# Fitting an antibody to the helices of a DUF1844 protein

How do you grip a surface where greasy side chains sit right beside charged ones? That is the problem posed by our target, a bacterial DUF1844 domain-containing protein. Its largely helical site mixes leucine and methionine with aspartate, glutamate and lysine, so a binder has to cover nonpolar patches without stranding a charge.

Here is the target: MTDPKSAGANPGGTELPGIDFSTLVLSLATSAMVHMGLVPDPEGGAAEKNLALAHQTIDTLEMLHAKTRGNLSDDETKLLQSVLYELRMSYVKARESKPA

And here is the starting antibody Fv: VH: QVQLQESGPGLVKPSETLSLTCTVSGGSISGGIASWGWIRQPPGKGLEWIGSILKSRFTYYNPSLKSRVTISVDTSKNQFSLKMNSMTAADTAVYYCARGEVDFEDDDDEYSYFYLGYWGQGTLVTVSS VL: QSALTQPPSVSGAPGQRVAISCTGSSAKLEYVSSFHWYQQLPRTAPKLLIYGNNKRASGVPDRFSGSQSGTSASLVITGLQPEDEADYFCQSTSLLFSYQVFGTGTKVTVL

Co-folded model of the target and the binder:
């Protein structure tokens, strides 16, 4: 048996790659950006801001940061910190520029 | 050290689909937080970002091209690919693949994302009858 | 319209200083982003010159420097040399935006 996270190899363009912590962090970050109206909704509909959900998603990442302390690789730690920095700054700007 | 090489047809007929592949050597396409992107340059003109893929999963496309572009990865071959539908003469360009780097080691809290540290040599694609 | 505007050309004599501006007006540039610069010699692929606003790529001489202010960036070449004659492109990127933007390009001519 080969790598169970990749039953043989990850075939490009036909299957999703295996999940890891970095992918989870990026998925949550993308969701928060969609809720802030900064990234298009994959469904293509009119994006509706929901800053409460964006805030909750950022809080989820904050909780993961606390719960995983001392248990992440150096790259995973730096990615999570960078994502949180960008999300916090984006959230402040999205809140300030809500016209409707 | 990472090296990238484009491959694919140099001539495409109007309305047909362009298919290009970038072969990565000297590094793994599935490792780290690098992005893998396609950029084009019409003869005598500037650079246009087409799209990129991160973690073999998250695709980002230039909004002006999004409706006709697909980027995918084949990790078993250490390759990523571009498909662009409905080609026209305006799509004639040199097509580059590139690796976008991330620098998390910035001590002054100024992070650097997806600067294109490694480029392929480029391949000319001509769209002609 | 495109987010990053550069002058089409700048020129200087050997030894002089030239500066290339890179100016954006996109609302996305008001969010977290950084600027990078590429040098493109004739009939070659672009080469990374400056990343993260002001960091020189490996092997780039210290006569090349970059800076950023708000949604604008600048590349400065001091001690201009004949081999610096090339096209120069700025680029704006961020970690989480799905969108990357190149500048319109600037031809540097050494007189």
């Amino acid at each position: 048996m080969t790598d169970p996270k990749s039953a043989g190899a990850n075939p490009g363009g036909t299957e999703l790659p295996g999940i890891d912590f970095s992918t989870l962090v990026l998925s949550l970050a993308t969701s928060a950006m969609v809720h802030m109206g900064l990234v298009p909704d994959p469904e293509g509909g009119a994006a509706e801001k929901n800053l409460a959900l964006a805030h909750q998603t950022i809080d989820t990442l904050e909780m993961l940061h606390a719960k995983t302390r001392g248990n992440l690789s150096d790259d995973e730690t730096k990615l999570l910190q960078s994502v949180l920095y960008e999300l916090r700054m984006s959230y402040v700007k999205a809140r300030e520029s809500k016209p409707a | 050290q990472v090296q990238l090489q484009e491959s694919g047809p140099g001539l495409v007929k109007p309305s047909e689909t362009l298919s290009l592949t970038c072969t990565v050597s000297g590094g793994s396409i599935s490792g780290g937080i690098a992005s893998w992107g396609w950029i084009r340059q019409p003869p005598g003109k500037g650079l246009e970002w087409i799209g990129s893929i991160l973690k073999s999963r998250f695709t980002y496309y230039n909004p002006s091209l999004k409706s006709r572009v697909t980027i995918s990865v084949d990790t078993s071959k250490n390759q990523f690919s571009l498909k662009m539908n409905s080609m026209t003469a305006a799509d004639t360009a040199v097509y580059y693949c590139a690796r976008g780097e991330v620098d998390f080691e910035d001590d002054d809290d100024e992070y650097s994302y997806f600067y294109l540290g490694y480029w392929g040599q480029g391949t000319l694609v001509t769209v002609s009858s | 319209q495109s987010a990053l505007t550069q002058p089409p050309s700048v020129s200087g004599a050997p030894g002089q200083r030239v500066a290339i501006s890179c100016t954006g007006s996109s609302a996305k540039l008001e969010y977290v982003s950084s600027f990078h610069w590429y040098q493109q010699l004739p009939r070659t692929a672009p080469k990374l010159l400056i990343y993260g606003n002001n960091k020189r790529a490996s092997g780039v001489p210290d006569r090349f420097s970059g800076s950023q202010s708000g949604t604008s960036a600048s590349l400065v070449i001091t001690g201009l040399q004949p081999e610096d004659e090339a096209d120069y492109f700025c680029q704006s990127t961020s970690l989480l935006f799905s969108y990357q933007v190149f500048g319109t390009g600037t031809k540097v001519t050494v007189l």

Every structure and binding effect we discuss is computed, and none is measured. Numbering runs sequentially along each chain. Binder residues are marked heavy or light, and the rest belong to the target. Each trial mutates the working design, our best so far, and only predicted improvements are carried forward.

## Trial 1: CDR-H1 and CDR-H2

We modify the binder through heavy Ile33Leu + Leu54Val + Ser56Leu, and its predicted affinity holds roughly steady. Heavy Leu33 rests on the target's Leu79, as isoleucine does. The shorter heavy Val54 only grazes Leu26, while heavy Leu56 finds Pro17. The pose shifts, and gains and losses plausibly cancel, so we keep the starting design.

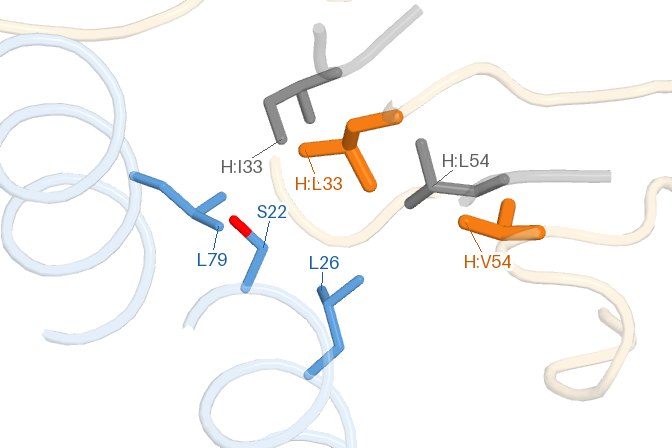
Heavy Ile33Leu + Leu54Val near the target's Leu26 and Leu79, with old side chains gray, new ones orange and target residues blue. These views use one predicted model apiece and draw its polar contacts as dashes; only those that persist from model to model count as bonds in the text.

## Trial 2: CDR-H3

Heavy Val102Ile + Glu110Ser + Tyr111Gly improves predicted binding. Notice that we give up a contact: heavy Tyr111 lies against the target's Ser82 and Tyr85, whereas glycine merely brushes Tyr85. Heavy Ile102 and Ser110 add only glancing touches. But the pose shifts, and heavy Asp103 gains a salt bridge to Lys78 and a backbone hydrogen bond to Ser82. Perhaps shedding bulk and a negative charge lets the loop settle. All three mutations enter the working design.

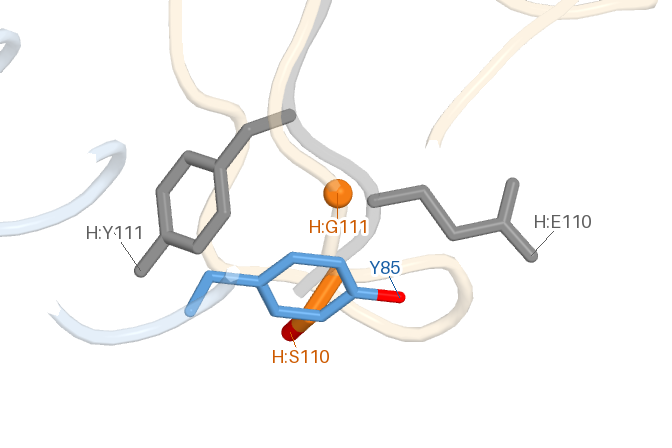
Heavy Tyr111Gly + Glu110Ser beside the target's Tyr85, with the old binder laid onto the new pose.

## Trial 3: CDR-H1 and CDR-H3

Probably, heavy Ile33Leu + Gly111Thr + Ser112Ile leaves the binder binding much less tightly. Heavy Ser112 hydrogen-bonds to the target's Ser82; isoleucine presses against Ser82 and Glu86 but has no hydroxyl to offer. Heavy Thr111 scarcely reaches Ser82, and heavy Leu33 loses Asp75. The pose moves and both heavy Asp103 bonds disappear, suggesting that branched side chains suit this stretch of CDR-H3 poorly.

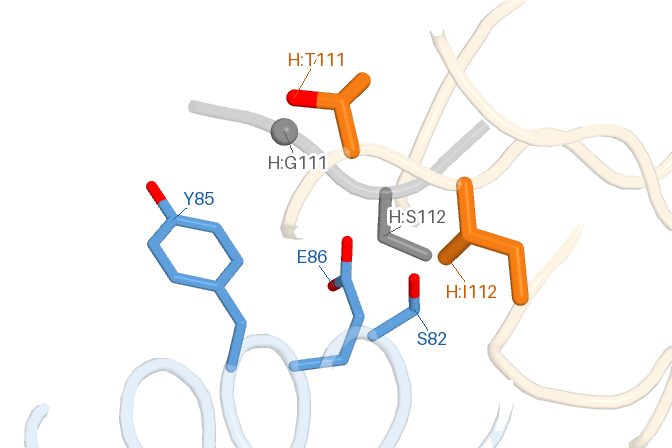
Heavy Ser112Ile + Gly111Thr near the target's Ser82, Tyr85 and Glu86.

## Trial 4: CDR-H1, CDR-L1 and CDR-L3

For the heavy Ile33Leu + light Tyr31Ala + light Leu95Lys variant, predicted binding deteriorates. Light Tyr31 covers the target's Ser90 and Lys93, a reach alanine cannot match. Light Lys95 loses its predecessor's backbone hydrogen bond to Glu86 and only skims Met33 and Leu38. Heavy Leu33 gains a backbone bond to Asp75, apparently too little compensation.

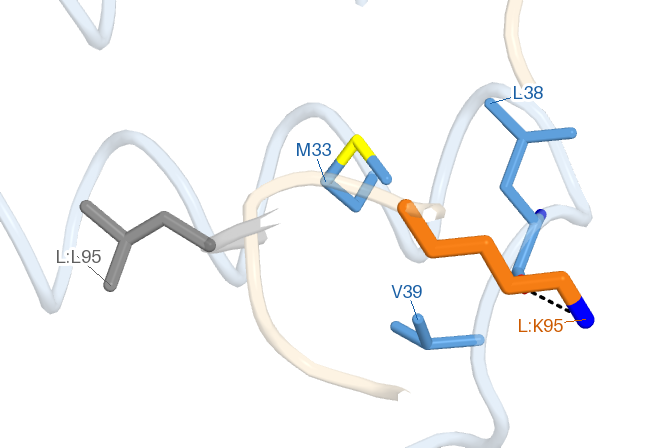
Light Leu95Lys near the target's Met33, Leu38 and Val39, with the old binder laid onto the new pose.

## Trial 5: CDR-H1, CDR-H3 and CDR-L3

With heavy Ile33Leu + heavy Asp103Trp + light Leu96Thr, modelled affinity falls sharply. Tryptophan cannot replace the salt bridge to the target's Lys78 and finds no lasting contact. Light Leu96 nestles among Met33, Val83, Glu86 and Leu87, but the smaller, more polar threonine keeps only Met33. Heavy Leu33 loses Asp75 as the pose shifts. We lose charge pairing and nonpolar burial together, and either could be responsible.

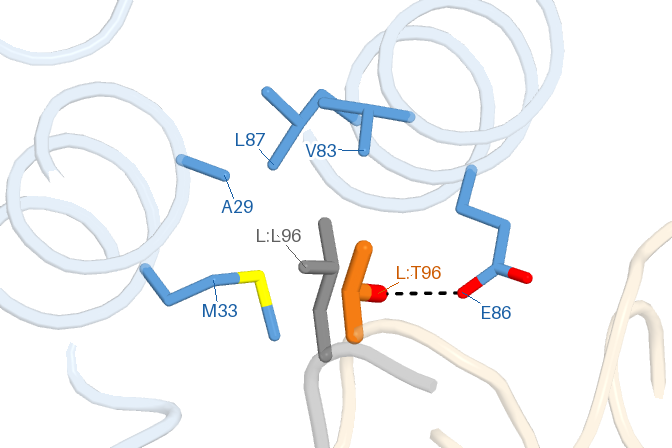
Light Leu96Thr among the target's Met33, Val83, Glu86 and Leu87.

## Trial 6: CDR-H2 and CDR-L3

Heavy Lys55Tyr + heavy Arg57Thr + light Ser94Pro weakens computed binding. Heavy Tyr55 spreads over the target's Ser22, Thr23 and Leu26, but forfeits lysine's salt bridge to Asp20. Heavy Thr57 lets go of Thr23, and light Pro94 lacks serine's hydrogen bond to Glu86. In the shifted pose, extra packing seems not to repay the lost polar partners.

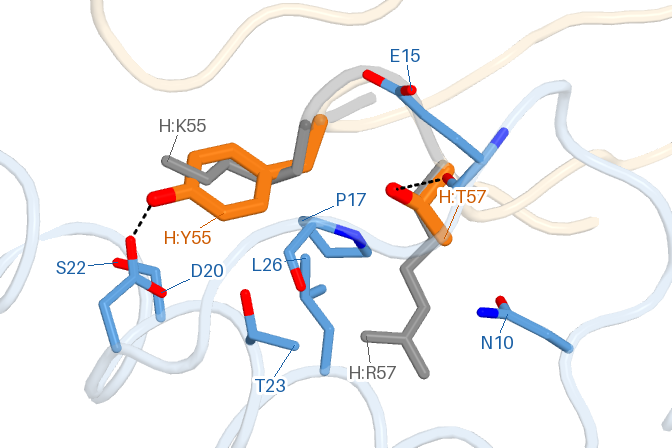
Heavy Lys55Tyr + Arg57Thr near the target's Asp20, Ser22, Thr23 and Leu26.

## Trial 7: CDR-H2, CDR-H3 and CDR-L1

Heavy Arg57Ser + heavy Gly111Asn + light Tyr31Phe probably leaves the binder holding on less tightly. Light Phe31 still covers the target's Ser90 and Lys93, so those contacts need no hydroxyl. Likelier culprits are heavy Ser57, which no longer reaches Thr23, and heavy Asn111, which makes no stable contact. Once again, replacing that glycine coincides with losing both heavy Asp103 bonds.

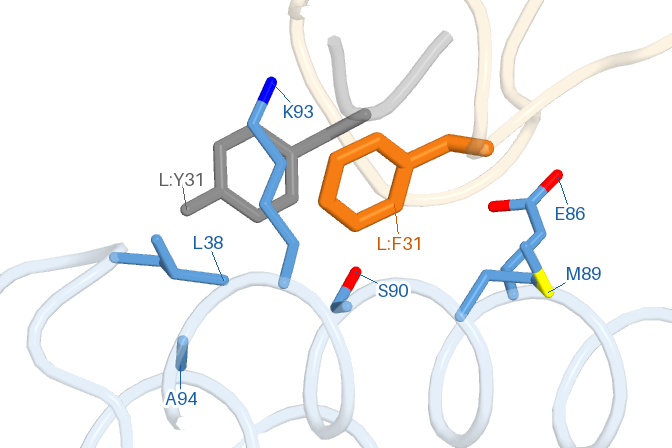
Light Tyr31Phe beside the target's Ser90 and Lys93.

## Trial 8: CDR-H2, CDR-H3 and CDR-L1

For heavy Tyr60His + heavy Phe104Pro + light Ser33Met, binding is predicted to deteriorate. Heavy Phe104 lies across the target's Gln81, Ser82 and Tyr85, while proline meets only Lys78. Neither heavy His60 nor light Met33 engages the target. Losing the broad ring and constraining the backbone may explain the decline, along with the loss of heavy Asp103's bond to Ser82.

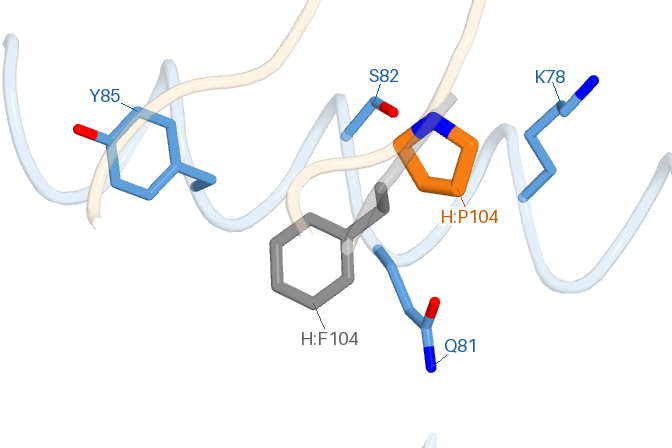
Heavy Phe104Pro near the target's Lys78, Gln81, Ser82 and Tyr85.

## Trial 9: CDR-H2 and CDR-L3

We introduce heavy Phe58Asp + light Leu95Val + light Leu96Pro, and predicted affinity plunges. No reliable pose emerges, so we can reason only from the old contacts. Aspartate puts a charge where heavy Phe58 covers the target's Thr23, Leu26 and Ser27. Light Leu95 and Leu96 both bond to Glu86 through their backbone, and proline, lacking an amide hydrogen, could disrupt that arrangement.

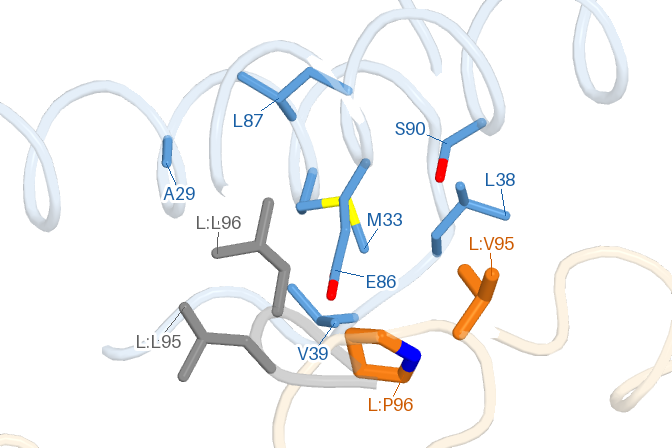
Light Leu96Pro + Leu95Val near the target's Met33, Glu86 and Leu87, with the variant laid onto the earlier design's pose.

## Trial 10: CDR-H1, CDR-H3 and CDR-L1

Heavy Ile33Leu + heavy Phe104Leu + light Ser33Arg weakens predicted binding. Light Ser33 just brushes the target's Tyr85, but arginine brings a positive charge close to Lys93, which should repel it. As the pose shifts, heavy Leu104 moves to Lys78 and Leu79, and heavy Leu33 loses Asp75. Heavy Asp106 takes over the Lys78 salt bridge from heavy Asp103, without rescuing the variant.

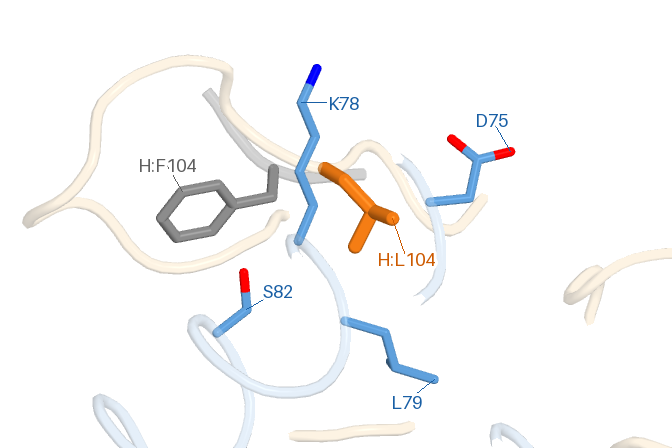
Heavy Phe104Leu near the target's Lys78, Leu79 and Ser82, with the old binder laid onto the new pose.

## Trial 11: CDR-H1, CDR-H2 and CDR-L3

Probably, heavy Ile33Ala + heavy Phe58Tyr + light Leu96Phe leaves the binder gripping far less tightly. The complex is again too uncertain to read. Alanine may fall short of the target's Asp75 and Leu79, tyrosine adds a hydroxyl to the ring covering Leu26, and phenylalanine may overfill the space by Val83 and Leu87. We cannot separate these possibilities.

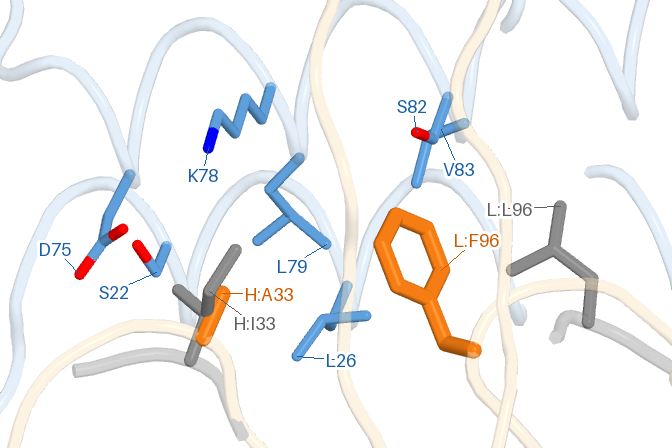
Light Leu96Phe + heavy Ile33Ala near the target's Asp75, Leu79 and Val83, with the variant laid onto the earlier design's pose.

## Trial 12: CDR-H3 and CDR-L3

For the heavy Ser110Gly + heavy Ser112Tyr + light Phe97Ser variant, binding probably deteriorates. Heavy Tyr112 trades a hydrogen bond to the target's Ser82 for one to Glu86, and heavy Gly110 remains peripheral. Light Phe97 rests on Met33 and Leu38, which serine hardly reaches. That exposed nonpolar patch and the loss of both heavy Asp103 bonds could each contribute.

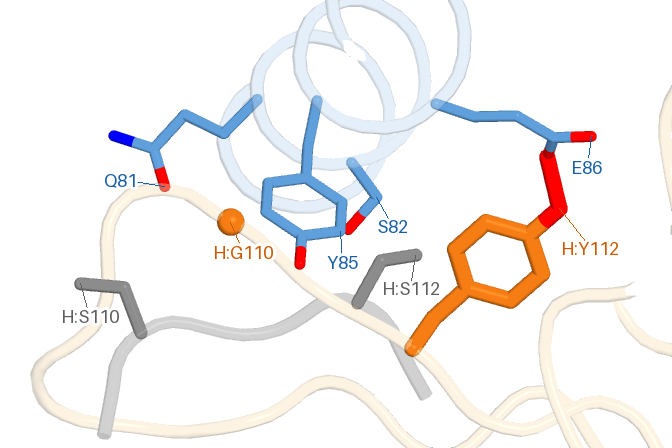
Heavy Ser112Tyr + Ser110Gly near the target's Ser82, Tyr85 and Glu86.

## Trial 13: CDR-H1, CDR-H3 and CDR-L1

The binder takes on heavy Ala34Tyr + heavy Ile102Phe + light Lys28Asn, and its computed affinity stays about level. Heavy 34 and light 28 make no lasting contact before or after. Heavy Phe102 grazes the target's Lys78, much as isoleucine skirts that helix. Added rings seem to earn little without a surface to rest on, and the working design stands.

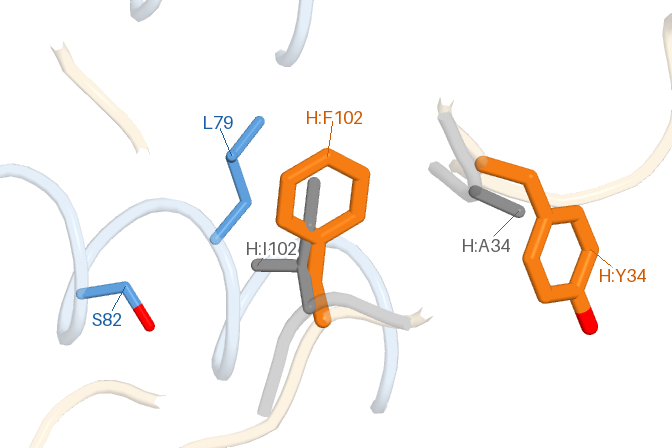
Heavy Ile102Phe + Ala34Tyr, shown with the target's Leu79 and Ser82.

## Trial 14: CDR-H2, CDR-H3 and CDR-L1

Heavy Leu54Arg + heavy Phe104Tyr + light Glu30Pro has essentially no effect on predicted binding. Heavy Arg54 loosens contact with the target's Leu26, heavy Tyr104 moves to Lys78 and Leu79, and light Pro30 loses a backbone bond to Lys93. Both heavy Asp103 bonds vanish too. The contacts don't explain this tolerance, but it warns us against calling those bonds indispensable. We keep the working design.

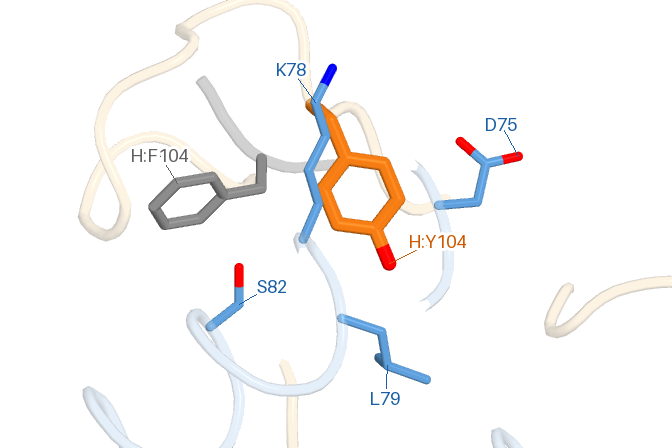
Heavy Phe104Tyr near the target's Lys78, Leu79 and Ser82, with the old binder laid onto the new pose.

## Trial 15: CDR-L1 and CDR-L3

Probably, light Glu30Asp + Ser94Thr + Leu95Arg leaves the binder binding more tightly. Light Arg95 lies against the target's Leu38 and hydrogen-bonds to its backbone, which lysine does not do in trial 4. Light 94 and 95 give up their bonds to Glu86, but heavy Ser112 and light Ser33 step in. Light Asp30 loosens its hold on Lys93, while light Phe97 reaches Leu26. Arginine's long, hydrogen-donating side chain is an appealing explanation, though we never see it alone. All three mutations are carried forward.

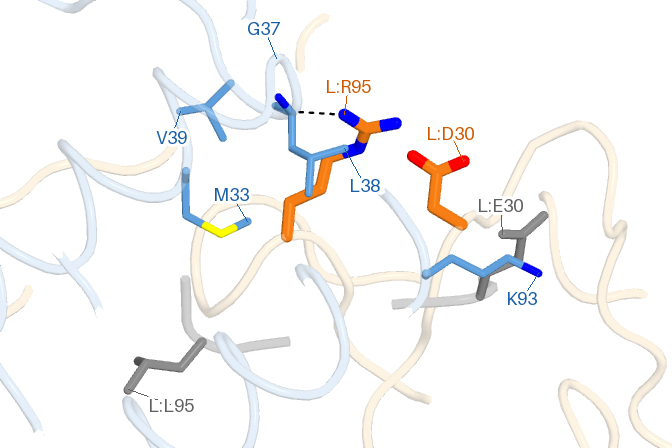
Light Leu95Arg + Glu30Asp near the target's Leu38 and Lys93, with the old binder laid onto the new pose.

## Trial 16: CDR-H3, CDR-L1 and CDR-L3

For heavy Asp109Gly + light Asp30Glu + light Thr94Ser, predicted binding deteriorates severely. Light Glu30 gains a salt bridge to the target's Lys93, light Ser94 makes no stable contact, and heavy Gly109 skims Gln81, Ser82 and Tyr85. The pose shifts and heavy Asp103 releases Lys78. Heavy Asp109 may shape its loop without touching the target; in any case, keeping light Arg95 is not enough.

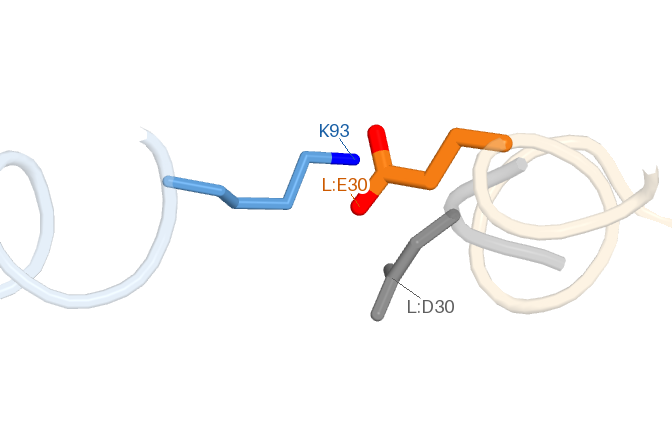
Light Asp30Glu beside the target's Lys93, with the old binder laid onto the new pose.

## Trial 17: CDR-L1 and CDR-L3

Through light Asp30Glu + Arg95Leu + Ser98Ala, modelled affinity falls steeply. Light Leu95 settles against the target's Met33, Glu86 and Leu87, abandoning arginine's bond to Leu38. Light Ala98 gains packing with Met33 and Val39, and light Glu30 bonds to Lys93 through its backbone. Yet the pose shifts and heavy Asp103 loses Lys78 and Ser82, so these local gains may cost the overall fit.

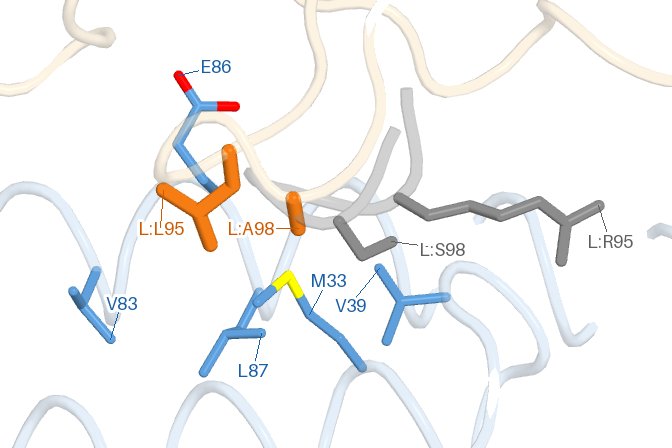
Light Arg95Leu + Ser98Ala near the target's Met33, Val39, Glu86 and Leu87, with the old binder laid onto the new pose.

## What this target wants

Our best design comes from trial 15 and combines heavy Val102Ile + Glu110Ser + Tyr111Gly with light Glu30Asp + Ser94Thr + Leu95Arg. It is predicted to bind far better than the start, with moderate confidence in the modelled interface.

Here is its sequence: VH: QVQLQESGPGLVKPSETLSLTCTVSGGSISGGIASWGWIRQPPGKGLEWIGSILKSRFTYYNPSLKSRVTISVDTSKNQFSLKMNSMTAADTAVYYCARGEIDFEDDDDSGSYFYLGYWGQGTLVTVSS VL: QSALTQPPSVSGAPGQRVAISCTGSSAKLDYVSSFHWYQQLPRTAPKLLIYGNNKRASGVPDRFSGSQSGTSASLVITGLQPEDEADYFCQSTTRLFSYQVFGTGTKVTVL

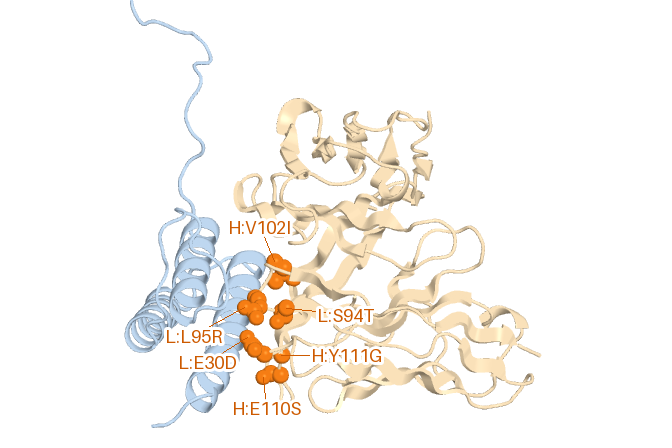
The whole final complex, with the target pale blue, the binder pale orange and side chains that differ from the start as orange spheres.

Because mutations always come in groups, each preference is an inference. The predictions favor a nonpolar core: light Leu96 against the target's Val83, heavy Phe58 and light Phe97 on Leu26, and heavy Ile33 on Leu79. Every variant replacing light Leu96 fares much worse. Aromatic rings suit heavy 104, by Gln81 and Tyr85, and light 31, by Glu86 and Met89.

Around that core, they favor well-placed polar partners: heavy Lys55 for the target's Asp20, heavy Asp103 for Lys78, serines at heavy 112 and light 33 for Glu86, and light Arg95 for the Leu38 backbone. They also favor small residues at heavy 110 to 112, with glycine in the middle.

What they disfavor is shrinking the nonpolar anchors, crowding that stretch of CDR-H3, placing positive charge beside the target's Lys93, and buying a local contact at the expense of the wider fit.